# Tuning a nanobody against the UPF0250 protein DFK12_07795

The target was DFK12_07795, a small UPF0250-family protein from Nitrosomonadales; the sequence used may represent a single domain. The binding site lay across several of its β-strands and the adjoining loops.

Target sequence: MNQPDQNELKHSFVEYPCDFPLKIFGQQQAGFAQAVLEVVTKHDPGFAAASMEMRASKTARYVSLTCTIRATSREQLDAIYQELCDHPMVVMVL

Starting nanobody sequence: QVQLVESGGGLVQAGGSLRLSCAASGRTSSLAIMGWFRQAPGKEREIVGAIILDFDSTYYADSVRGRVTISRDYAQNTVYLQMNSLKPEDTAVYYCAAKRSLRSGEYRRPSGYEYWGQGTQVTVSS

Folding the sequences together gives this model.
């Protein structure tokens, strides 16, 4: 049995590398998906653009993109999250 | 303008399950995100999970990942927190919260939320 025995459920369970789904939200506007793609491929050069999933909100005002990246370290994951959160076209990253 | 009422708390044995409900009333069409928070005695209020209402996209805190699910009933304007495999460490007052904007405030922190319920106690005994 190799479960973490810590009382707090071990938020240290993440091992790298792993596949990590980023969910990125923005207003529906030209260039949003391309901008997100450029950020994601900078930090995960192997990311396949065809694997990006897109959903529109019920009102079609917002778009949700799901990018499952190959996360190789906490530092890489933090950097991509920060760059996405700082991007002017990005409203929120989950 | 928005009222949130939690229900479904109670005493449960470790390993058991419980479903909390958050009924929203008032100007609920303005809401963008609803969240579940909890506060154990002597600790700060912490996020359990959140749902982005327009997308039904969910976030769960690491401490509960895999053990909780947020869902909603559109007809009754109600959001649920299904909790499984409960542990004594899950003992807390659970709060439902809501915010109107996808952009304003951090959705994982209490300060980002505009509306709060009064809370419902969950006690997990061994």
């Amino acid at each position: 049995m190799n479960q973490p025995d810590q009382n707090e459920l071990k938020h240290s369970f993440v091992e790298y590398p792993c596949d990590f789904p980023l969910k990125i939200f923005g207003q529906q506007q030209a260039g949003f998906a391309q901008a997100v793609l450029e950020v994601v491929t900078k930090h995960d050069p192997g990311f396949a653009a065809a694997s990006m999933e897109m959903r529109a909100s019920k009102t079609a005002r917002y778009v949700s993109l799901t990018c499952t990246i190959r996360a190789t370290s906490r530092e890489q994951l933090d950097a991509i999250y920060q760059e996405l959160c700082d991007h002017p076209m990005v409203v929120m990253v989950l | 303008q928005v009222q949130l009422v939690e229900s479904g708390g109670g005493l449960v044995q470790a390993g058991g399950s419980l479903r909390l409900s958050c009924a929203a009333s008032g100007r609920t069409s303005s809401l963008a995100i609803m969240g579940w928070f909890r506060q154990a005695p002597g600790k700060e209020r912490e996020i359990v999970g959140a749902i982005i209402l327009d997308f039904d996209s969910t976030y769960y805190a690491d401490s509960v990942r895999g053990r909780v699910t947020i869902s909603r009933d559109y007809a009754q304007n109600t959001v649920y927190l299904q909790m499984n495999s409960l542990k004594p460490e899950d003992t807390a007052v659970y709060y439902c919260a809501a915010k109107r904007s996808l952009r304003s405030g951090e959705y994982r922190r209490p300060s980002g939320y505009e509306y709060w319920g009064q809370g419902t106690q969950v006690t997990v005994s061994s």

Every structure and outcome described here was computed, and none was measured. Numbering runs sequentially along each chain and follows no antibody scheme.

In the starting model, the nanobody's CDR2 lay against target Phe25 and the strand residues around Arg55 and Ser64. CDR3 reached target Tyr62 and the C-terminal Val91, Met92 and Leu94, while Ile33 of CDR1 also touched Met92. Each step made one or two substitutions in the parent, meaning the best design up to that point, and was judged against it.

## 1. F55I

Predicted binding after F55I was far worse than that of the parent, which was kept. Phe55, in CDR2, had lain against target Phe25, Arg55, Ala56, Ser57, Tyr62, Val63 and Ser64, with a backbone hydrogen bond to Arg55. With isoleucine, the nanobody could not be placed reliably on the target. A smaller, β-branched side chain probably could not cover the stretch of sheet that the flat ring had covered.

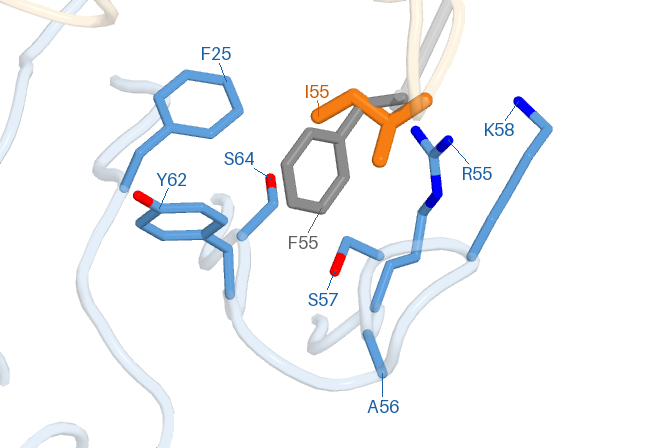
F55I laid onto the parent's pose near target Phe25, Arg55 and Tyr62, with the old side chain gray, the new one orange and target residues blue. Dashes in these pictures mark polar contacts in a single prediction; some don't hold up in repeat predictions, and the text doesn't count them.

## 2. S57V/S101A

Relative to the parent, S57V/S101A made the nanobody a poorer predicted binder, and both substitutions were dropped. The nanobody's Ser57, in CDR2, had rested against target Phe25, whereas Ser101 in CDR3 had no consistent contact. The variant's binding mode was uncertain. Valine may have crowded Phe25, or the lost hydroxyls may have supported the loops, but the two changes could not be separated.

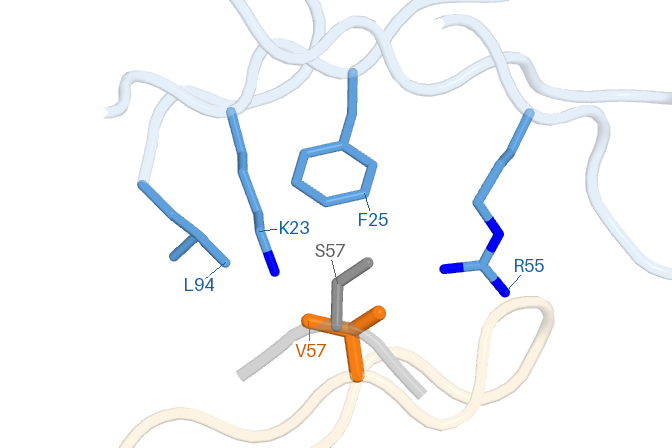
S57V with target Lys23, Phe25, Arg55 and Leu94.

## 3. F55L

As far as predicted binding went, F55L was strongly detrimental, and the parent stood. The ring's broad contact, spanning target Phe25, Arg55 and Tyr62, again gave way to a model with no dependable placement. Leucine is hydrophobic without being β-branched, so branching alone could not explain step 1. The site seemed to need the size and flatness of an aromatic ring.

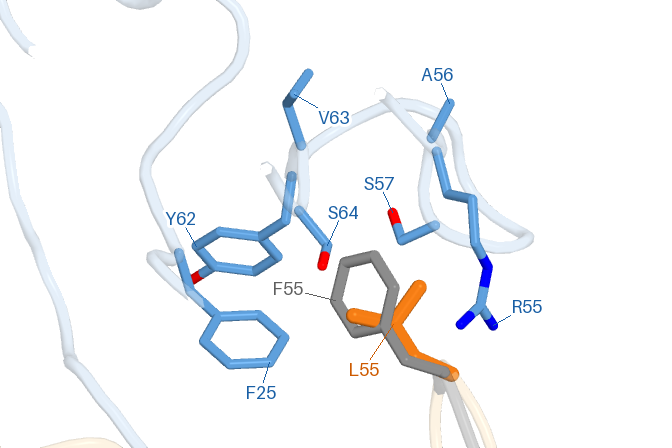
F55L laid onto the parent's pose among target Phe25, Arg55, Tyr62 and Ser64.

## 4. S111G

For the S111G variant, binding was expected to be on par with the parent's, and the change was not retained. Neither serine nor glycine at this CDR3 position made lasting contact with the target. Elsewhere, framework Arg72 was no longer close to target Lys58, but separating those positive charges brought no evident gain.

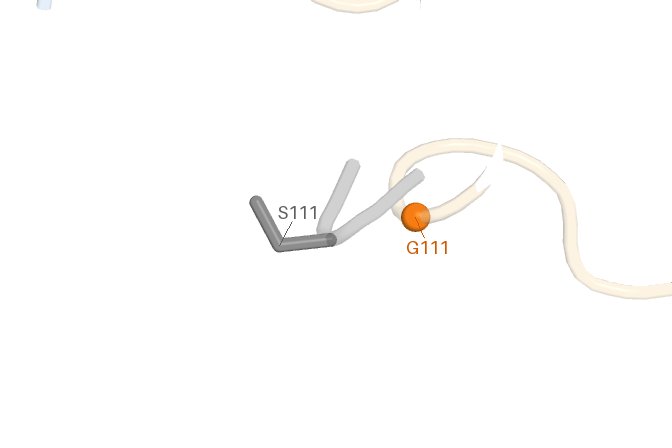
S111G, with no target residue near enough to be drawn.

## 5. I52V

With the parent as the baseline, I52V raised predicted affinity, and this variant became the new parent. Ile52, in CDR2, had touched target Phe25, Met92 and Leu94. Valine, one carbon smaller, kept Phe25 and Leu94 but gave up Met92.

In CDR3, Ser104 now lay against Met92 and formed a main-chain hydrogen bond with the backbone of target Val91, while Arg103 loosened its contact with Val91. Trimming the side chain may have let CDR3 settle closer to the target's last strand while preserving a hydrophobic partner for Phe25.

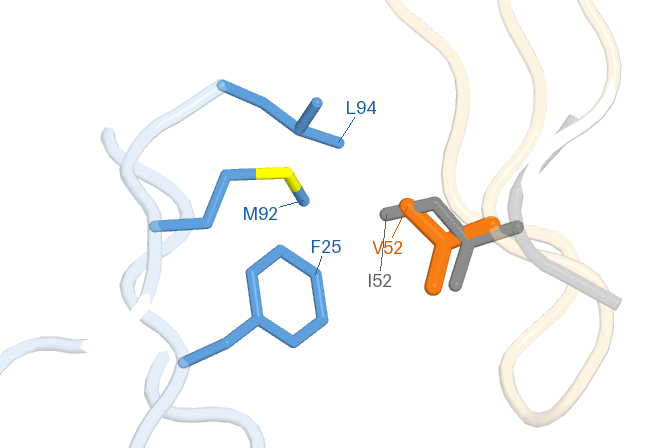
I52V with target Phe25, Met92 and Leu94.

## 6. D54I

Modelled binding after D54I was worse than that of the parent, so aspartate stayed. Asp54, in CDR2, had sat against Ser57 in a target loop. Isoleucine contacted target Tyr62 instead, and the nanobody shifted on the target. A branched hydrocarbon was probably a poor match for the polar serine, and reaching the aromatic ring did not compensate.

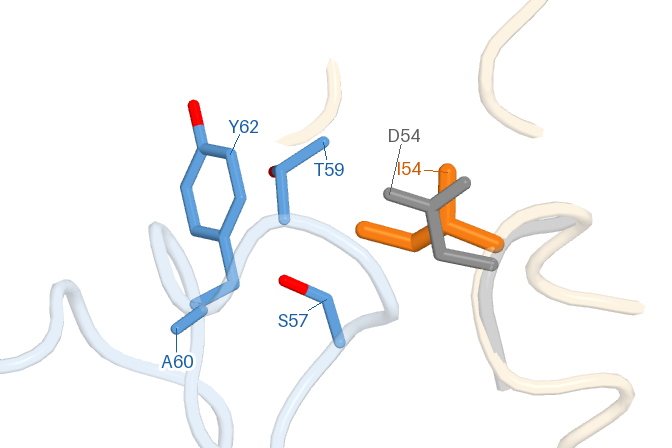
D54I with target Ser57, Thr59, Ala60 and Tyr62.

## 7. R108P

Relative to the parent, R108P made the nanobody a much poorer binder in the prediction, and it was set aside. Arg108, in CDR3, had only grazed target Tyr81, Val93 and Leu94. Proline made no persistent contact, although neighboring Arg109 gained a salt bridge to target Asp5. Losing such light contacts hardly explained so large a drop. More likely, proline's restricted backbone and missing amide hydrogen disturbed the loop beside Tyr107, an interface residue.

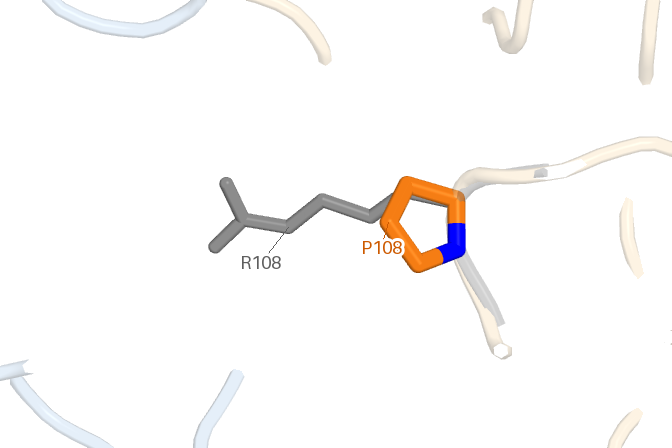
R108P with the parent laid onto the new pose and no target residue near enough to be drawn.

## 8. D54L

For predicted binding, D54L was detrimental, and the parent was unchanged. Leucine preserved aspartate's contact with target Ser57 and added one with Tyr62, so touching more of the target was not enough. Together with step 6, this suggested that the position benefited from a short polar side chain more than from added hydrophobic surface.

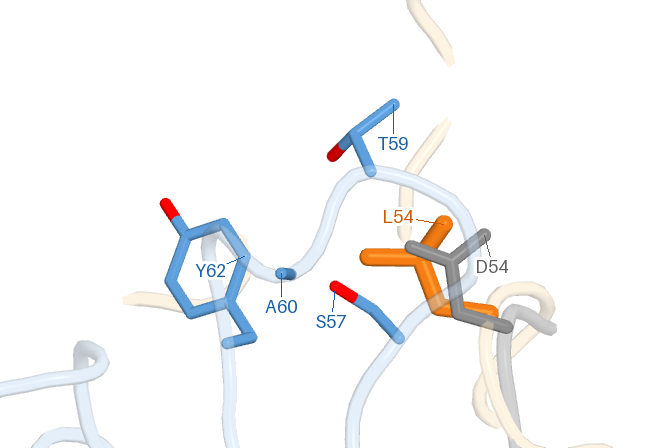
D54L with target Ser57, Thr59, Ala60 and Tyr62.

## 9. P110A

The P110A variant was expected to bind about as well as the parent and was not carried forward. This CDR3 position stayed clear of the interface with either residue. The proline's rigidity was apparently dispensable here, much as the serine next door had been.

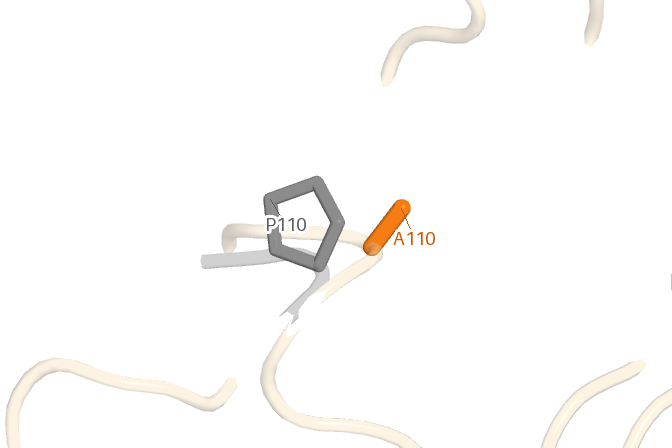
P110A, with no target residue within drawing distance.

## 10. F55Y

Measured against the parent's model, F55Y lowered predicted affinity, and phenylalanine was retained. Tyrosine kept the contacts with target Phe25, Arg55, Ser57, Tyr62 and Ser64, along with the backbone hydrogen bond to Arg55. It gained a hydrogen bond to the backbone of Tyr62 but lost Ala56 and Val63.

The penalty was milder than with isoleucine or leucine, consistent with a need for an aromatic ring. Accommodating the hydroxyl may have nudged that ring out of its best position, at a cost the new bond did not repay.

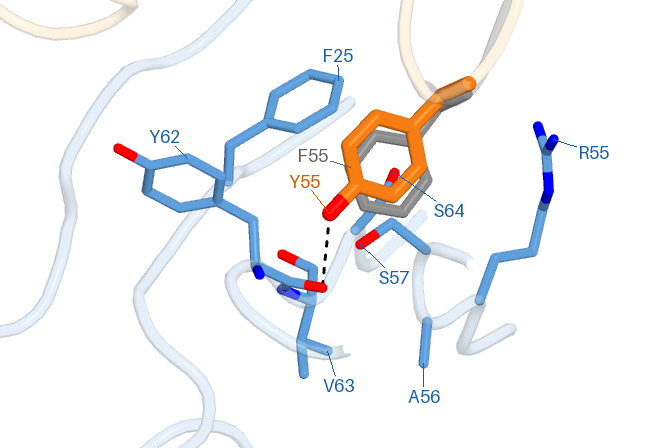
F55Y among target Phe25, Arg55, Ala56, Tyr62, Val63 and Ser64.

## 11. Y59D/G112S

Predicted binding after Y59D/G112S was worse than the parent's, and neither substitution was kept. Tyr59, in CDR2, had just brushed target Leu94, and aspartate made fuller contact with it. Position 112 in CDR3 had no regular partner before or after. Meanwhile, the nanobody's Ser104 lost both its backbone bond to Val91 and its contact with Met92. A carboxylate against a leucine side chain could be unfavorable, but replacing the glycine might equally have altered CDR3.

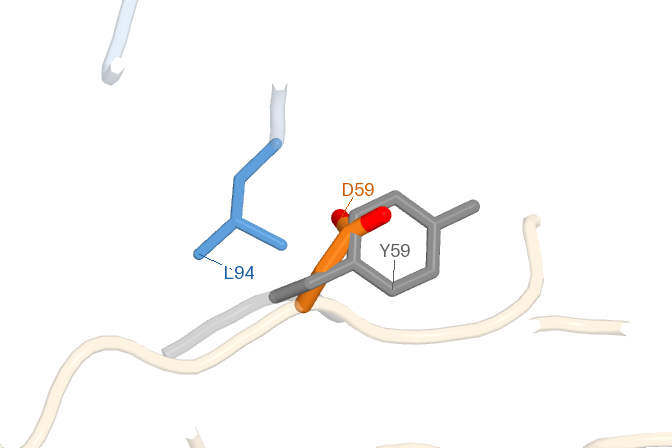
Y59D beside target Leu94.

## 12. S101A/R108P

Compared with the parent, S101A/R108P gave a far poorer predicted binder and was discarded. Of these CDR3 residues, Ser101 had lacked a stable contact and Arg108 had skimmed target Tyr81, Val93 and Leu94. No trustworthy binding mode emerged for the variant. R108P had been very costly alone, so it could account for the result; the alanine evidently provided no rescue.

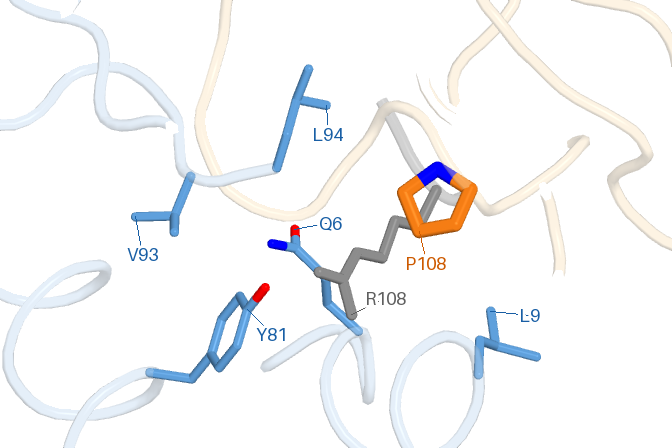
R108P with target Gln6, Leu9, Tyr81, Val93 and Leu94.

## 13. D54K

In terms of modelled binding, D54K was detrimental, leaving the parent in place. Lysine only glanced off target Ser57, where aspartate had made proper contact. It was longer and oppositely charged, and the target loop carries Lys58 and Arg61, so electrostatics may have contributed. With two hydrophobic residues and a basic one all falling short, the compact carboxylate seemed the best match among those tried.

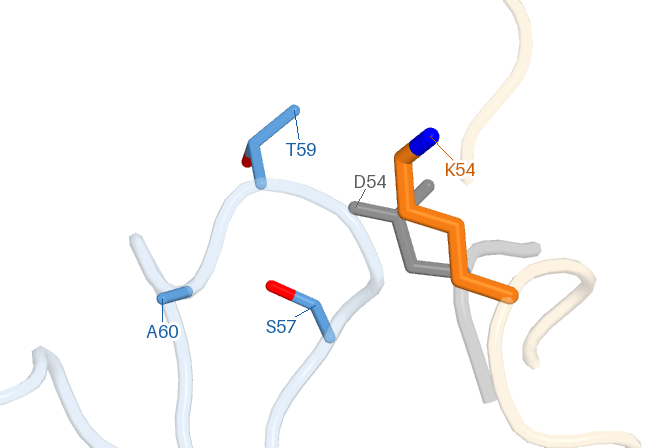
D54K with target Ser57, Thr59 and Ala60.

## 14. E106Q/R108P

For the E106Q/R108P variant, binding was expected to be far weaker than the parent's, and it went no further. Glu106, in CDR3, had made no sustained contact, and Arg108 only its marginal ones near the target's C-terminus. The variant could not be positioned with any certainty. Proline at 108 again seemed the likely cause, which left the effect of neutralizing Glu106 unknown.

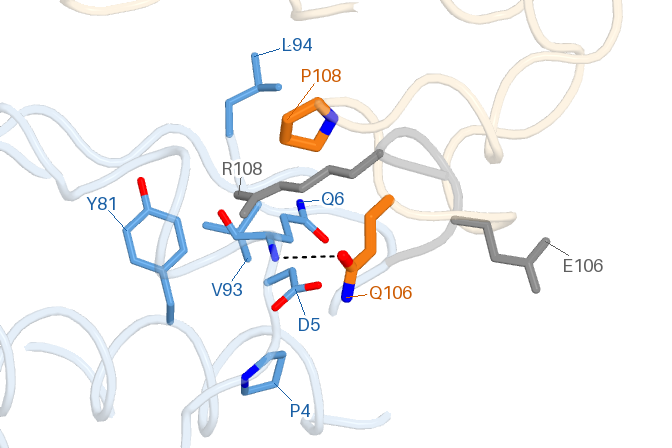
E106Q and R108P with target Asp5, Gln6, Tyr81, Val93 and Leu94.

## 15. Y107I

Taking the parent as the baseline, Y107I lowered predicted affinity, so tyrosine remained. At this CDR3 position, both residues contacted target Met92 and Leu94, but the surroundings differed. The nanobody's Val52 lost Leu94, Ser104 lost Met92 and its backbone bond to Val91, and Arg103 returned to Val91. The larger ring may have helped organize the neighboring residues against the target's C-terminus in a way isoleucine could not.

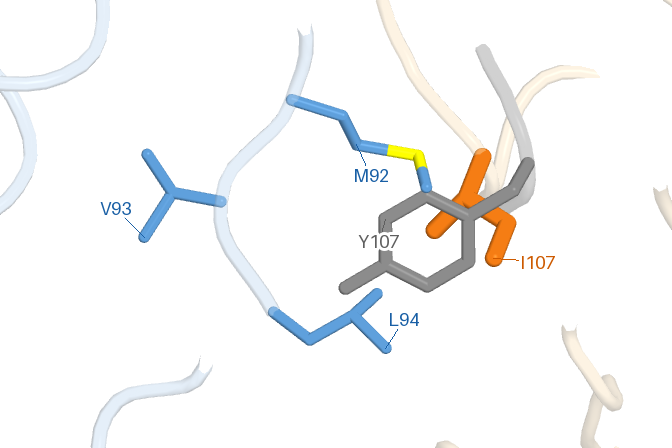
Y107I with target Met92, Val93 and Leu94.

## 16. R103P/R108K

Predicted binding after R103P/R108K was far better than that of the parent, and the variant took its place. Both CDR3 arginines had been peripheral, Arg103 brushing target Val91 and Met92, and Arg108 brushing Tyr81, Val93 and Leu94. Pro103 only grazed Met92, and Lys108 had no regular contact.

The new interactions appeared elsewhere as the nanobody shifted. Its Ser30 in CDR1 and Arg100 in CDR3 each formed a backbone hydrogen bond with target Arg61, and Asp54 gained a hydrogen bond to target Ser57. Val52 let go of Leu94, and Ser104 lost its Val91 bond and Met92 contact, so these were not essential in the new arrangement.

Proline may have stiffened CDR3 in a favorable shape, but neither substitution was tested alone and neither could be given the credit. That Lys108 also lacked contacts supported the idea that proline at 108 had done its harm through the backbone.

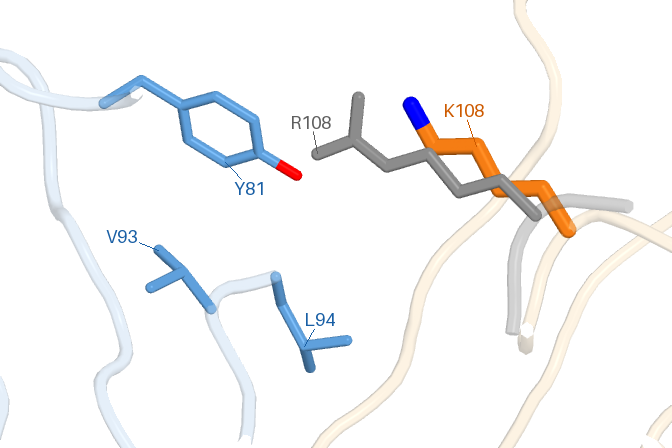
R108K with target Tyr81, Val93 and Leu94.

## 17. L31F/L102A

Relative to the parent, L31F/L102A made the nanobody a much poorer predicted binder, and it was rejected. Leu31, in CDR1, had no settled contact. Leu102, in CDR3, had nestled against target Phe25, Tyr62, Val91 and Met92, with a backbone hydrogen bond to Tyr62. The variant had no well-defined placement. Alanine would probably leave a gap in this hydrophobic cluster, although the bulkier Phe31 could also have contributed.

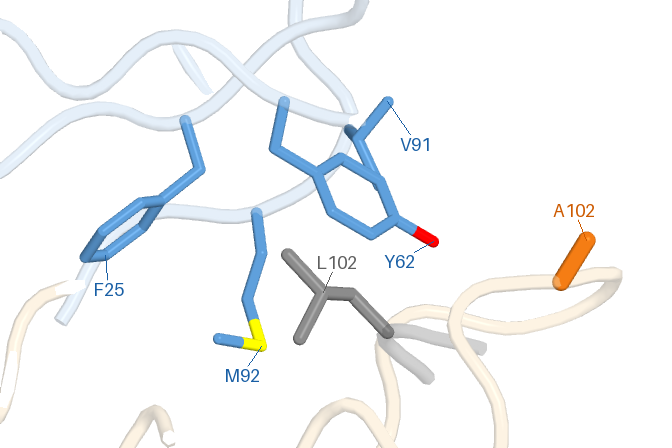
L102A laid onto the parent's pose among target Phe25, Tyr62, Val91 and Met92.

## The final design and what the target wants

The best design came from step 16 and carried I52V/R103P/R108K. It was predicted to bind far better than the starting nanobody, and its interface was modelled with confidence.

Final nanobody sequence: QVQLVESGGGLVQAGGSLRLSCAASGRTSSLAIMGWFRQAPGKEREIVGAIVLDFDSTYYADSVRGRVTISRDYAQNTVYLQMNSLKPEDTAVYYCAAKRSLPSGEYKRPSGYEYWGQGTQVTVSS

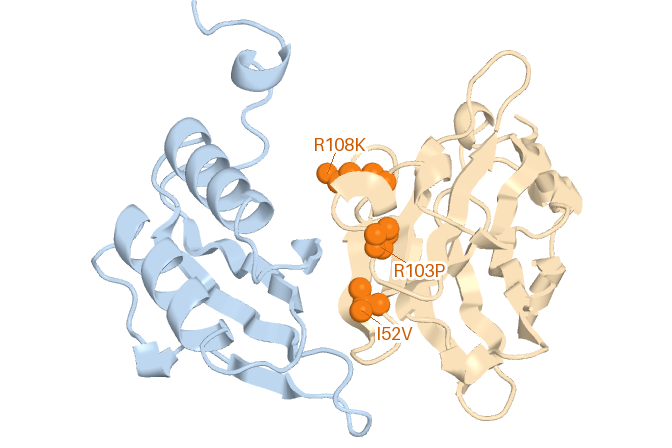
The final complex, with the target pale blue, the nanobody pale orange and the side chains that differ from the start as orange spheres.

The predictions favored a binder that covered the target's hydrophobic patch of Phe25, Tyr62, Val91, Met92 and Leu94 with well-fitted side chains. On the nanobody, position 55 needed an aromatic ring, with phenylalanine preferred to tyrosine and both well ahead of leucine or isoleucine. Valine suited position 52 better than isoleucine, and tyrosine suited 107 better than isoleucine. Leu102 looked like a second hydrophobic anchor, though it was never changed alone. The nanobody's Ile33 and Ser57 completed the packing against Met92 and Phe25, respectively.

At the polar edge, the models favored the short, acidic Asp54 beside target Ser57, and an orientation in which the nanobody's Ser30 and Arg100 made backbone hydrogen bonds with target Arg61. That orientation came with Pro103 and Lys108, which are best kept as a pair. Positions 110 and 111 each tolerated the small residue tried.

The predictions argued against aliphatic residues at 55, bulky hydrophobic residues or lysine at 54, and proline at 108. They also cautioned against judging a substitution by its own contacts, since an added bond or partner sometimes accompanied weaker predicted binding, while peripheral residues could have large effects, probably through loop shape.